This review covers a nanobody against TusB, a sulfurtransferase complex subunit from Ferrimonas. Residues are numbered sequentially along each chain as shown.

Target, TusB: MSSLASLPTLHTLSQICANPDALMQQLRYRNNGDPVLLLQDAVLMAQQPRFSDSLNQLQLYILNDDLVARGVTIAPNVNATIIDYSQFVQLTLNTQQQVAW

Starting nanobody, the first template: QVQLVESGGGLVQAGGSLRLACIASGRSISTIAMAWFRQAPGKEREFVAAITADGLLTYYGESVKGRFTISRDNAKNTVYLQMNRLKPEDTAVYFCAALERVLTYDITEEDVDFWGQGTQVTVSS

Predicted complex (target, then binder):
């Protein structure tokens, strides 16, 4: 046995990015397999079609409480897992570390 | 098109264990959430467990929490259900399910896009 499996890193965003290129630039250091979680105002990107293609490149999670608080409906072609706070805790437990951008 | 084939069902005494497998074919399940449902005689199909495509979150029905474990092996295009401390109430046909749409925390049979044909699990007292 030459190596141990390591858990991925959870990347969180709490602010809307200016555009899809800025979003991908902010996430440039994520590794393949790293989940991305939208919190707070970042959830607003999920309703905007201009972000859909970039968001679909990600293993995307969205906190339901933040969607509800802002009245956000996710755009039709965005693939995401919508989670509550207990599932957010589970996600942090299944990741090695959490990095906020 | 994805085809789902379950295996591993059978007769087991109460307190025993079984491991179900669901092998997918026709396409990769690596981007698809997977689930197990069950249907006991005379009852509606009920949610048992689900797992996200990346495997990072799992979901369980209240009656199976702590006893059942869902897992996936995307390289083998397979999802598993480990069933421990089985009870007669667990007797049912168990169905593998694929969910292509946005996964929410309230999973029902209406969320399922593809079903397997089912495998019988019978738990004797």

Every structure and every effect described here is the output of a structure prediction model; nothing has been confirmed by experiment.

The first design carries T52N + L103R. Per the model, binding after T52N + L103R, relative to the template, moves downward, so the template stands. In the template, binder T52 in CDR2 only grazes target Y61 and T81, and N52 does much the same. L103 in CDR3 contacts T81 and pairs backbone to backbone with A80 and I82. R103 gives that up, and its side chain hydrogen-bonds to the backbone of P76 and V78 instead, while neighboring V102 loses I82. The long, charged arginine probably suits this strand edge less well than leucine, though the pair doesn't isolate it.

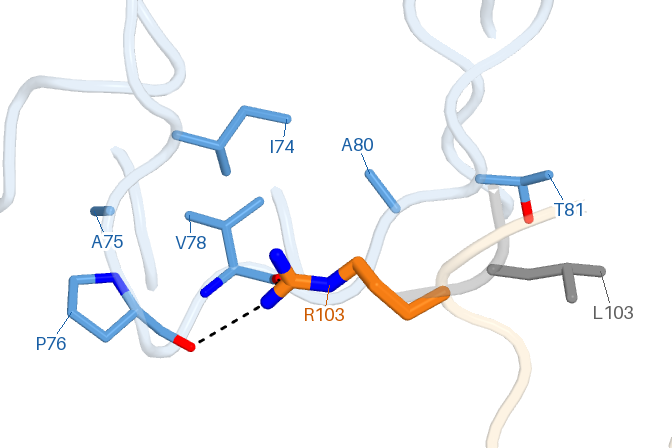
L103R on the binder, with the old side chain in gray, the new one in orange and target residues I74, A75, P76, V78, A80 and T81 in blue. Each close-up shows one of several predicted models, with close polar atoms joined by dashes; the text follows the consensus of the predictions, so the two can differ.

Re: L56M + L103I on this binder: it is predicted to bind the target more loosely, and the template is kept. L56 in CDR2 sits against target P8, P35 and L91, and its backbone hydrogen-bonds to N94. M56 keeps the backbone bond, P8 and L91, but trades P35 for N94. I103 reproduces the contacts of L103, and Y105 gains a contact with D84. The lost proline contact is a possible cost, but with two substitutions at once the cause stays open.

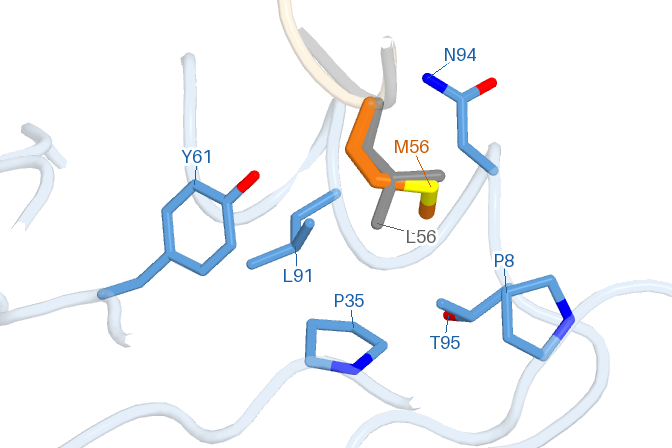
L56M on the binder, beside target residues P8, P35, Y61, L91, N94 and T95.

The next design changes one CDR2 residue. Modeling suggests that, upon L57H, the binder loses a great deal of affinity for the target; the template remains. L57 rests on target Y61, Q90 and L91. The model finds no dependable placement for H57, so there are no new contacts to read. A polar ring is probably a poor replacement for a greasy side chain here.

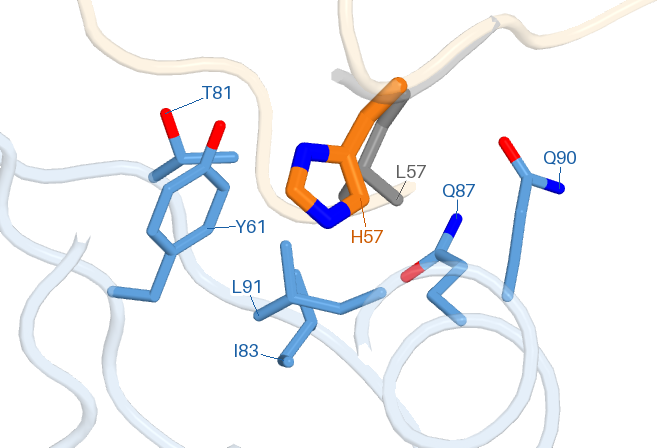
L57H laid onto the earlier design's pose, with target residues Y61, T81, I83, Q87, Q90 and L91.

Computationally, the binder carrying T52Y binds far less favorably than the template, which is retained. T52 is a small residue making only light contact with target Y61 and T81. The position of Y52 is left unresolved by the model. The likeliest reading is size: a bulky aromatic ring where a small side chain sat lightly against the target.

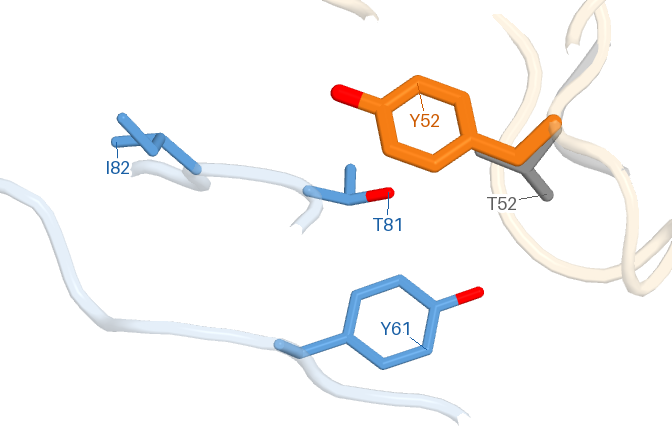
T52Y laid onto the earlier design's pose, with target residues Y61, T81 and I82.

Per the model, binding after D54T + Y59F, relative to the template, moves sharply downward, and the template is unchanged. D54 in CDR2 hydrogen-bonds to target Q59 and Y61 and also touches Y61; Y59 lies against Q87. Neither T54 nor F59 is placed with any certainty. Threonine lacks the negative charge of aspartate, which may matter beside these polar partners, but the pairing prevents assigning the loss to either substitution.

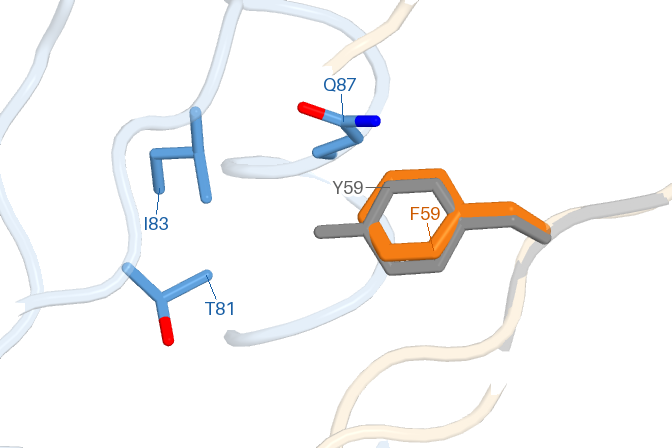
Y59F laid onto the earlier design's pose, with target residues T81, I83 and Q87.

Re: T104R on this binder: it is predicted to bind the target about as well as the template, which is not replaced. T104 in CDR3 touches target I82, and R104 does too. Y105 next door picks up a contact with D84. With the main contact preserved, the position seems to tolerate a longer, positively charged side chain, without a predicted benefit.

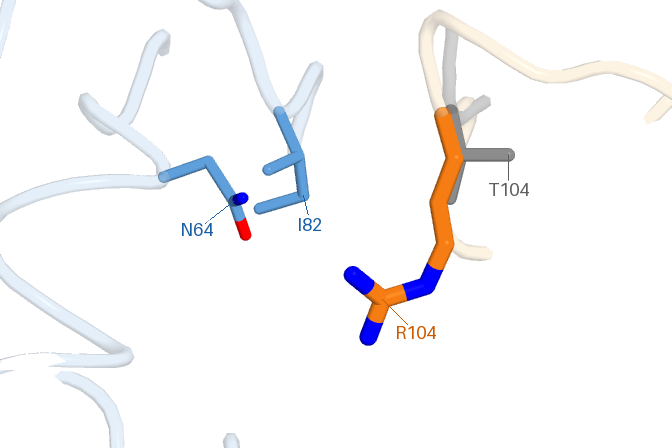
T104R on the binder, with target residues N64 and I82.

Modeling suggests that, upon L103D, the binder loses affinity for the target by a wide margin, and the template carries on. L103 supplies both the contact with target T81 and the backbone pairing with A80 and I82. For D103 the model offers no reliable position. A short, charged side chain is probably unsuited to the place of a hydrophobic one.

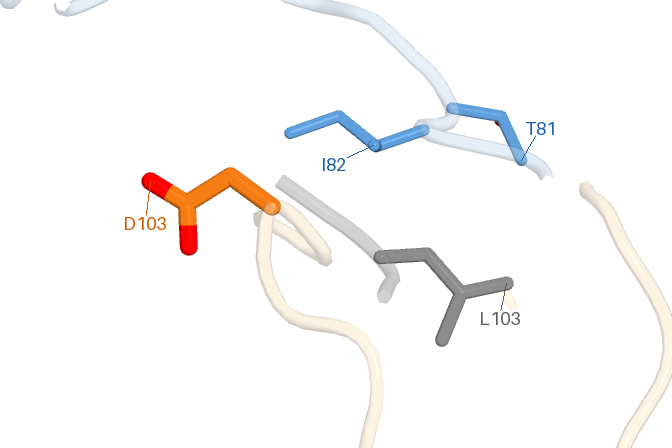
L103D laid onto the earlier design's pose, with target residues T81 and I82.

Computationally, the binder carrying D54H + L57I binds far less favorably than the template, so nothing is carried forward. H54 touches target Q59 but forms neither of aspartate's hydrogen bonds to Q59 and Y61. I57 lies against Y61, I83, Q87 and L91, a broader set than leucine had. Elsewhere, L56 loses P8 and L103 loses its backbone bond with A80. The missing aspartate bonds may outweigh the contacts of I57, though the two changes are not separated.

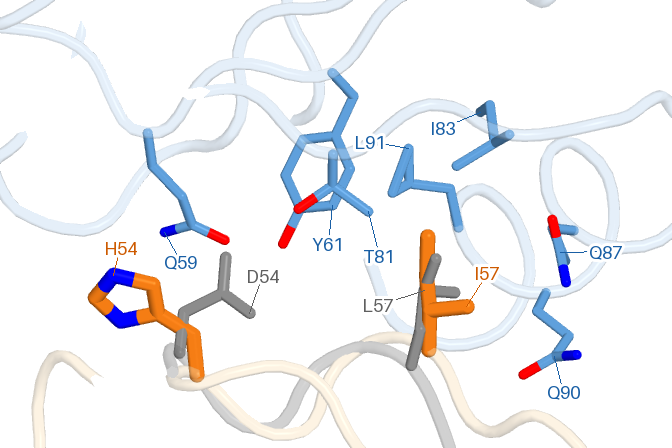
D54H and L57I on the binder, with target residues Q59, Y61, T81, I83, Q87, Q90 and L91.

Per the model, binding after L56Q + T58E, relative to the template, moves downward by a large step, and the template holds. Q56 keeps target L91 and the backbone bond to N94 but loses P8 and P35. T58 in CDR2 had a backbone hydrogen bond to Q90; E58 has no lasting contact with the target. Polar glutamine is probably less at home against the prolines than leucine, but E58 may share the blame.

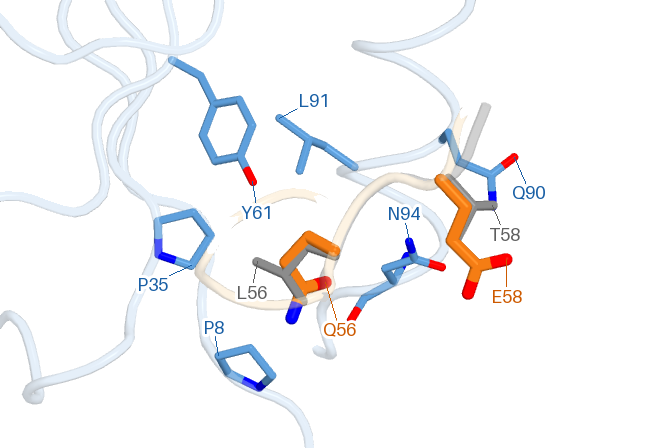
L56Q and T58E on the binder, with target residues P8, P35, Y61, Q90, L91 and N94.

Re: L56G on this binder: it is predicted to bind the target much more loosely, leaving the template in place. L56 covers target P8, P35 and L91. Glycine has no side chain to do that, and the model can't fix its position clearly. The missing hydrophobic bulk is the probable cause.

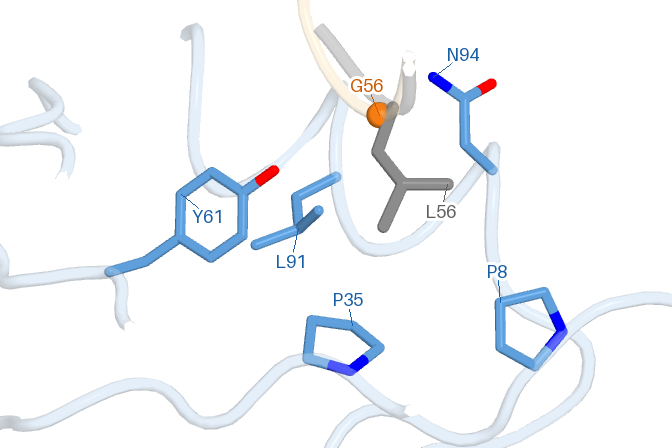
L56G on the binder, with target residues P8, P35, Y61, L91 and N94.

Modeling suggests that, upon D54E + L103F, the binder loses much of its affinity for the target, and the template is kept. D54 brings the hydrogen bonds to target Q59 and Y61, L103 the T81 contact and the backbone pairing with A80 and I82. Neither E54 nor F103 has a trustworthy placement. Both new side chains are larger than the old ones, which may be the difficulty, but the design can't say at which position.

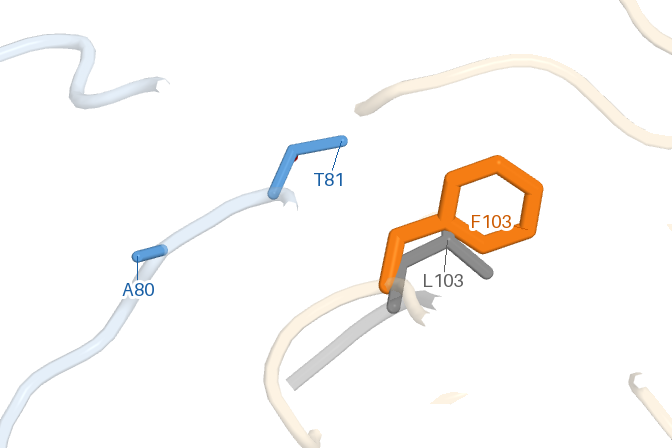
L103F laid onto the earlier design's pose, with target residues A80 and T81.

Computationally, the binder carrying L57A binds comparably to the template, which therefore stays. A57 gives up target Y61, Q90 and L91 and touches only Q87. Meanwhile T52 comes to rest on Y61, and the side chain of Y59 hydrogen-bonds to the backbone of I82. These gains may offset what the smaller side chain gives up.

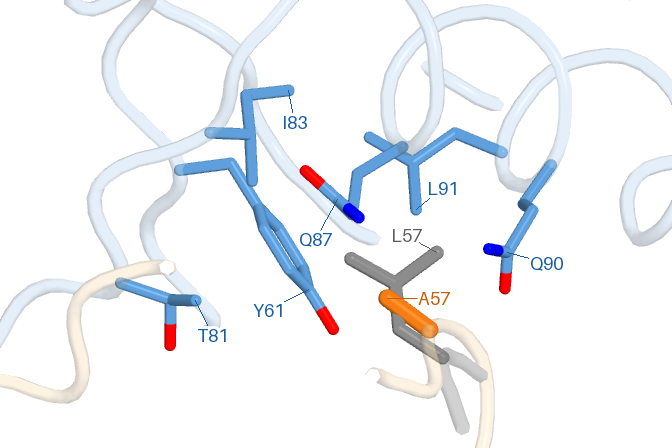
L57A on the binder, with target residues Y61, T81, I83, Q87, Q90 and L91.

Per the model, binding after L56R, relative to the template, moves far downward, and the template is not replaced. L56 lies against target P8, P35 and L91; R56 has no settled position in the model. A positive charge is probably costly where the neighbors are largely hydrophobic.

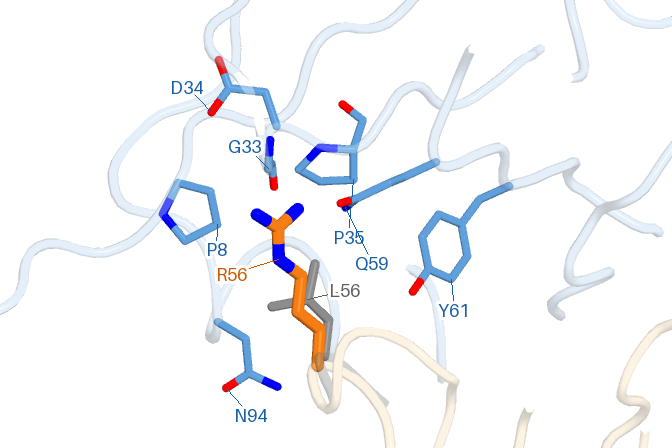
L56R laid onto the earlier design's pose, with target residues P8, G33, D34, P35, Q59, Y61 and N94.

Re: L57V + Y105T on this binder: it is predicted to bind the target more tightly, and it becomes the new template. V57 keeps target Y61 and L91 and exchanges Q90 for Q87. Y105 in CDR3 had a hydrogen bond and a contact with N64; T105 drops both and touches I83. The side chain of Y59 also gains a hydrogen bond to the backbone of I82. Smaller side chains at both positions may allow a closer fit, but the gain belongs to the pair.

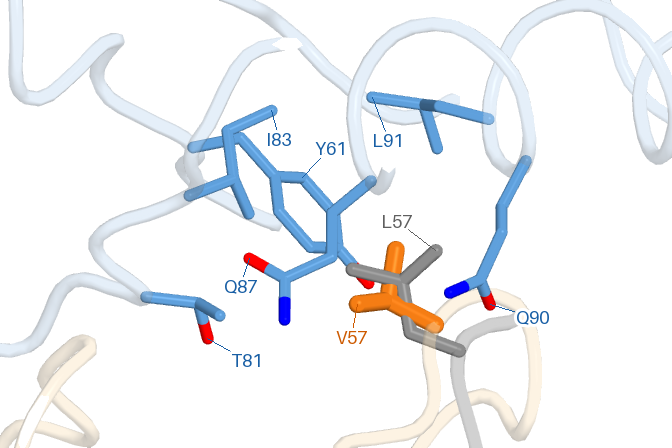
L57V on the binder, with target residues Y61, T81, I83, Q87, Q90 and L91.

From here the comparison is with the template carrying V57 and T105. Modeling suggests that, upon Y59V, the binder retains its affinity for the target, roughly unchanged, and the template stays as it is. Y59 touches target T81 and Q87 and its side chain bonds to the backbone of I82; V59 merely brushes Q87. L56 adds a contact with N94. The interface apparently doesn't depend heavily on the tyrosine in this setting, although its contacts look substantial.

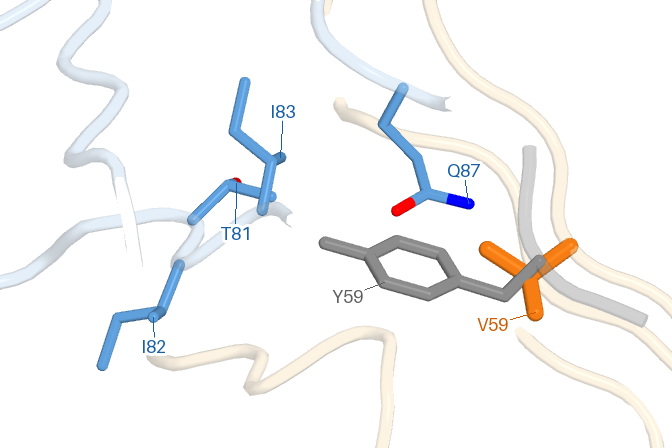
Y59V on the binder, with target residues T81, I82, I83 and Q87.

Computationally, the binder carrying L56I binds less favorably than the template, which is retained. I56 keeps target P35, L91 and the backbone bond to N94, but loses P8. Isoleucine is as hydrophobic as leucine but branched differently, so shape is the likely issue.

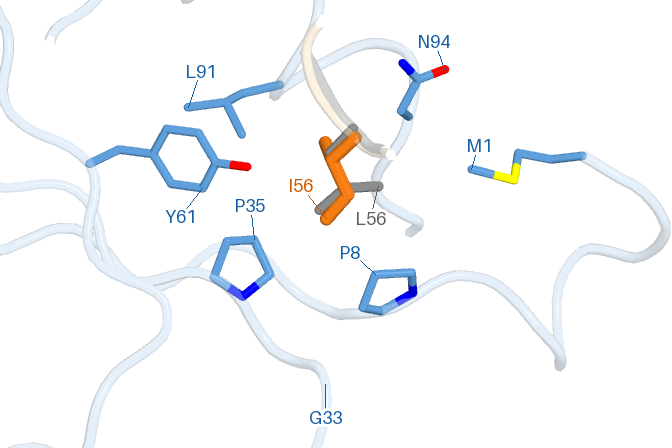
L56I on the binder, with target residues M1, P8, G33, P35, Y61, L91 and N94.

Per the model, binding after L56Y, relative to the template, moves downward, and the template holds. Y56 touches target P8, L91 and N94 and keeps its backbone bond to N94, but P35 is lost. Around it, T58 gains a backbone bond to Q87, T104 reaches I82 and T105 reaches N64, while T52 loses its hydrogen bond to Y61, V57 loses L91 and L103 loses T81. The larger aromatic side chain may disturb its neighbors enough to cancel those gains.

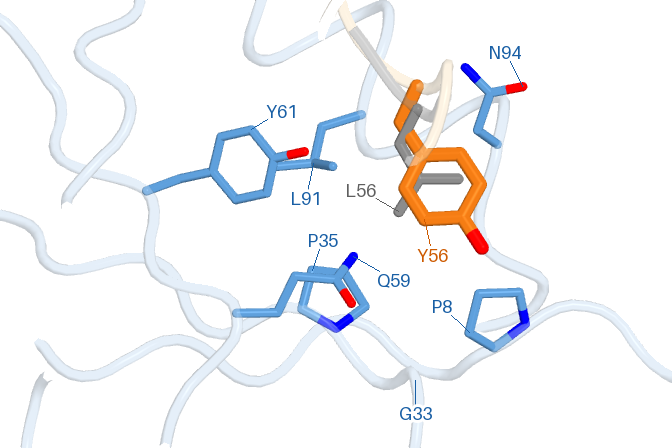
L56Y on the binder, with target residues P8, G33, P35, Q59, Y61, L91 and N94.

Re: V102I on this binder: it is predicted to bind the target more tightly, and it replaces the template. V102 in CDR3 lightly touches target V78, N79, A80 and I82; I102 forms a backbone-to-backbone hydrogen bond with I82. R101 gains N79 and T105 gains I82, while L103 gives up T81 and its own backbone bond with I82. Isoleucine's slightly greater hydrophobic bulk may favor this arrangement, but the contacts are as much exchanged as added, and they don't fully explain the gain.

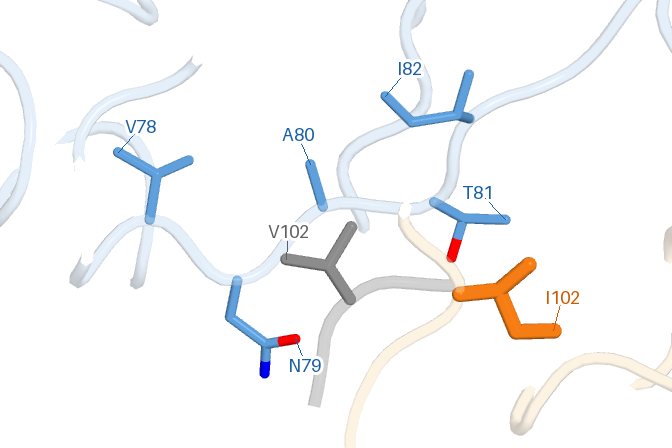
V102I on the binder, with target residues V78, N79, A80, T81 and I82.

That last design is the best overall, carrying L57V, Y105T and V102I, and its predicted binding is far better than that of the starting nanobody.

Final nanobody: QVQLVESGGGLVQAGGSLRLACIASGRSISTIAMAWFRQAPGKEREFVAAITADGLVTYYGESVKGRFTISRDNAKNTVYLQMNRLKPEDTAVYFCAALERILTTDITEEDVDFWGQGTQVTVSS

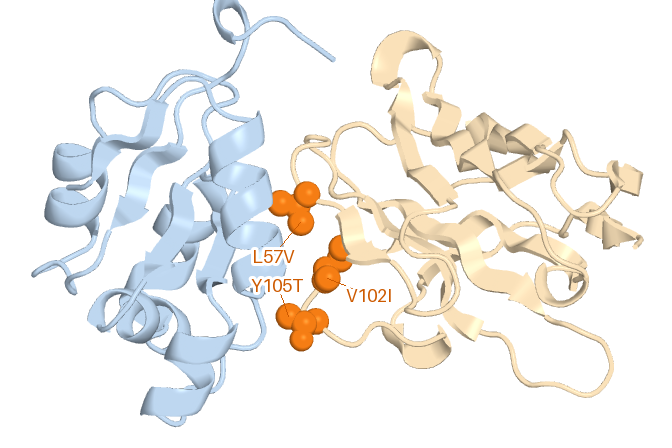
The whole final complex, with the target in pale blue, the binder in pale orange and the side chains that differ from the start as orange spheres.

For this target, the predictions favor a CDR2 that fills the surface around P8, P35 and L91, and a CDR3 that runs along the strand near I82. Leucine at binder position 56 is the clearest requirement: glycine and arginine are each predicted to be far worse, and isoleucine and tyrosine worse. Methionine and glutamine also accompany losses, but only in pairs. Keep a hydrophobic side chain of leucine's size and shape there, and avoid charge.

Position 57 accepts small or medium hydrophobic side chains. Alanine holds level, and valine is part of an improved pair; histidine is best avoided. Isoleucine remains unclear, since it came with D54H. Keep D54, which hydrogen-bonds to target Q59 and Y61: every design that replaces it is far worse, though never with that change alone. Keep T52 small, since tyrosine there is predicted to be very costly.

In CDR3, isoleucine at 102 is favored over valine. Leucine at 103 is the safe choice, and aspartate the clearest thing to avoid; arginine, isoleucine and phenylalanine fare poorly only in company. Position 104 tolerates arginine, and position 59 tolerates valine in the later template, so both offer some freedom. Threonine at 105 belongs to the improved pair, and its own share is unresolved.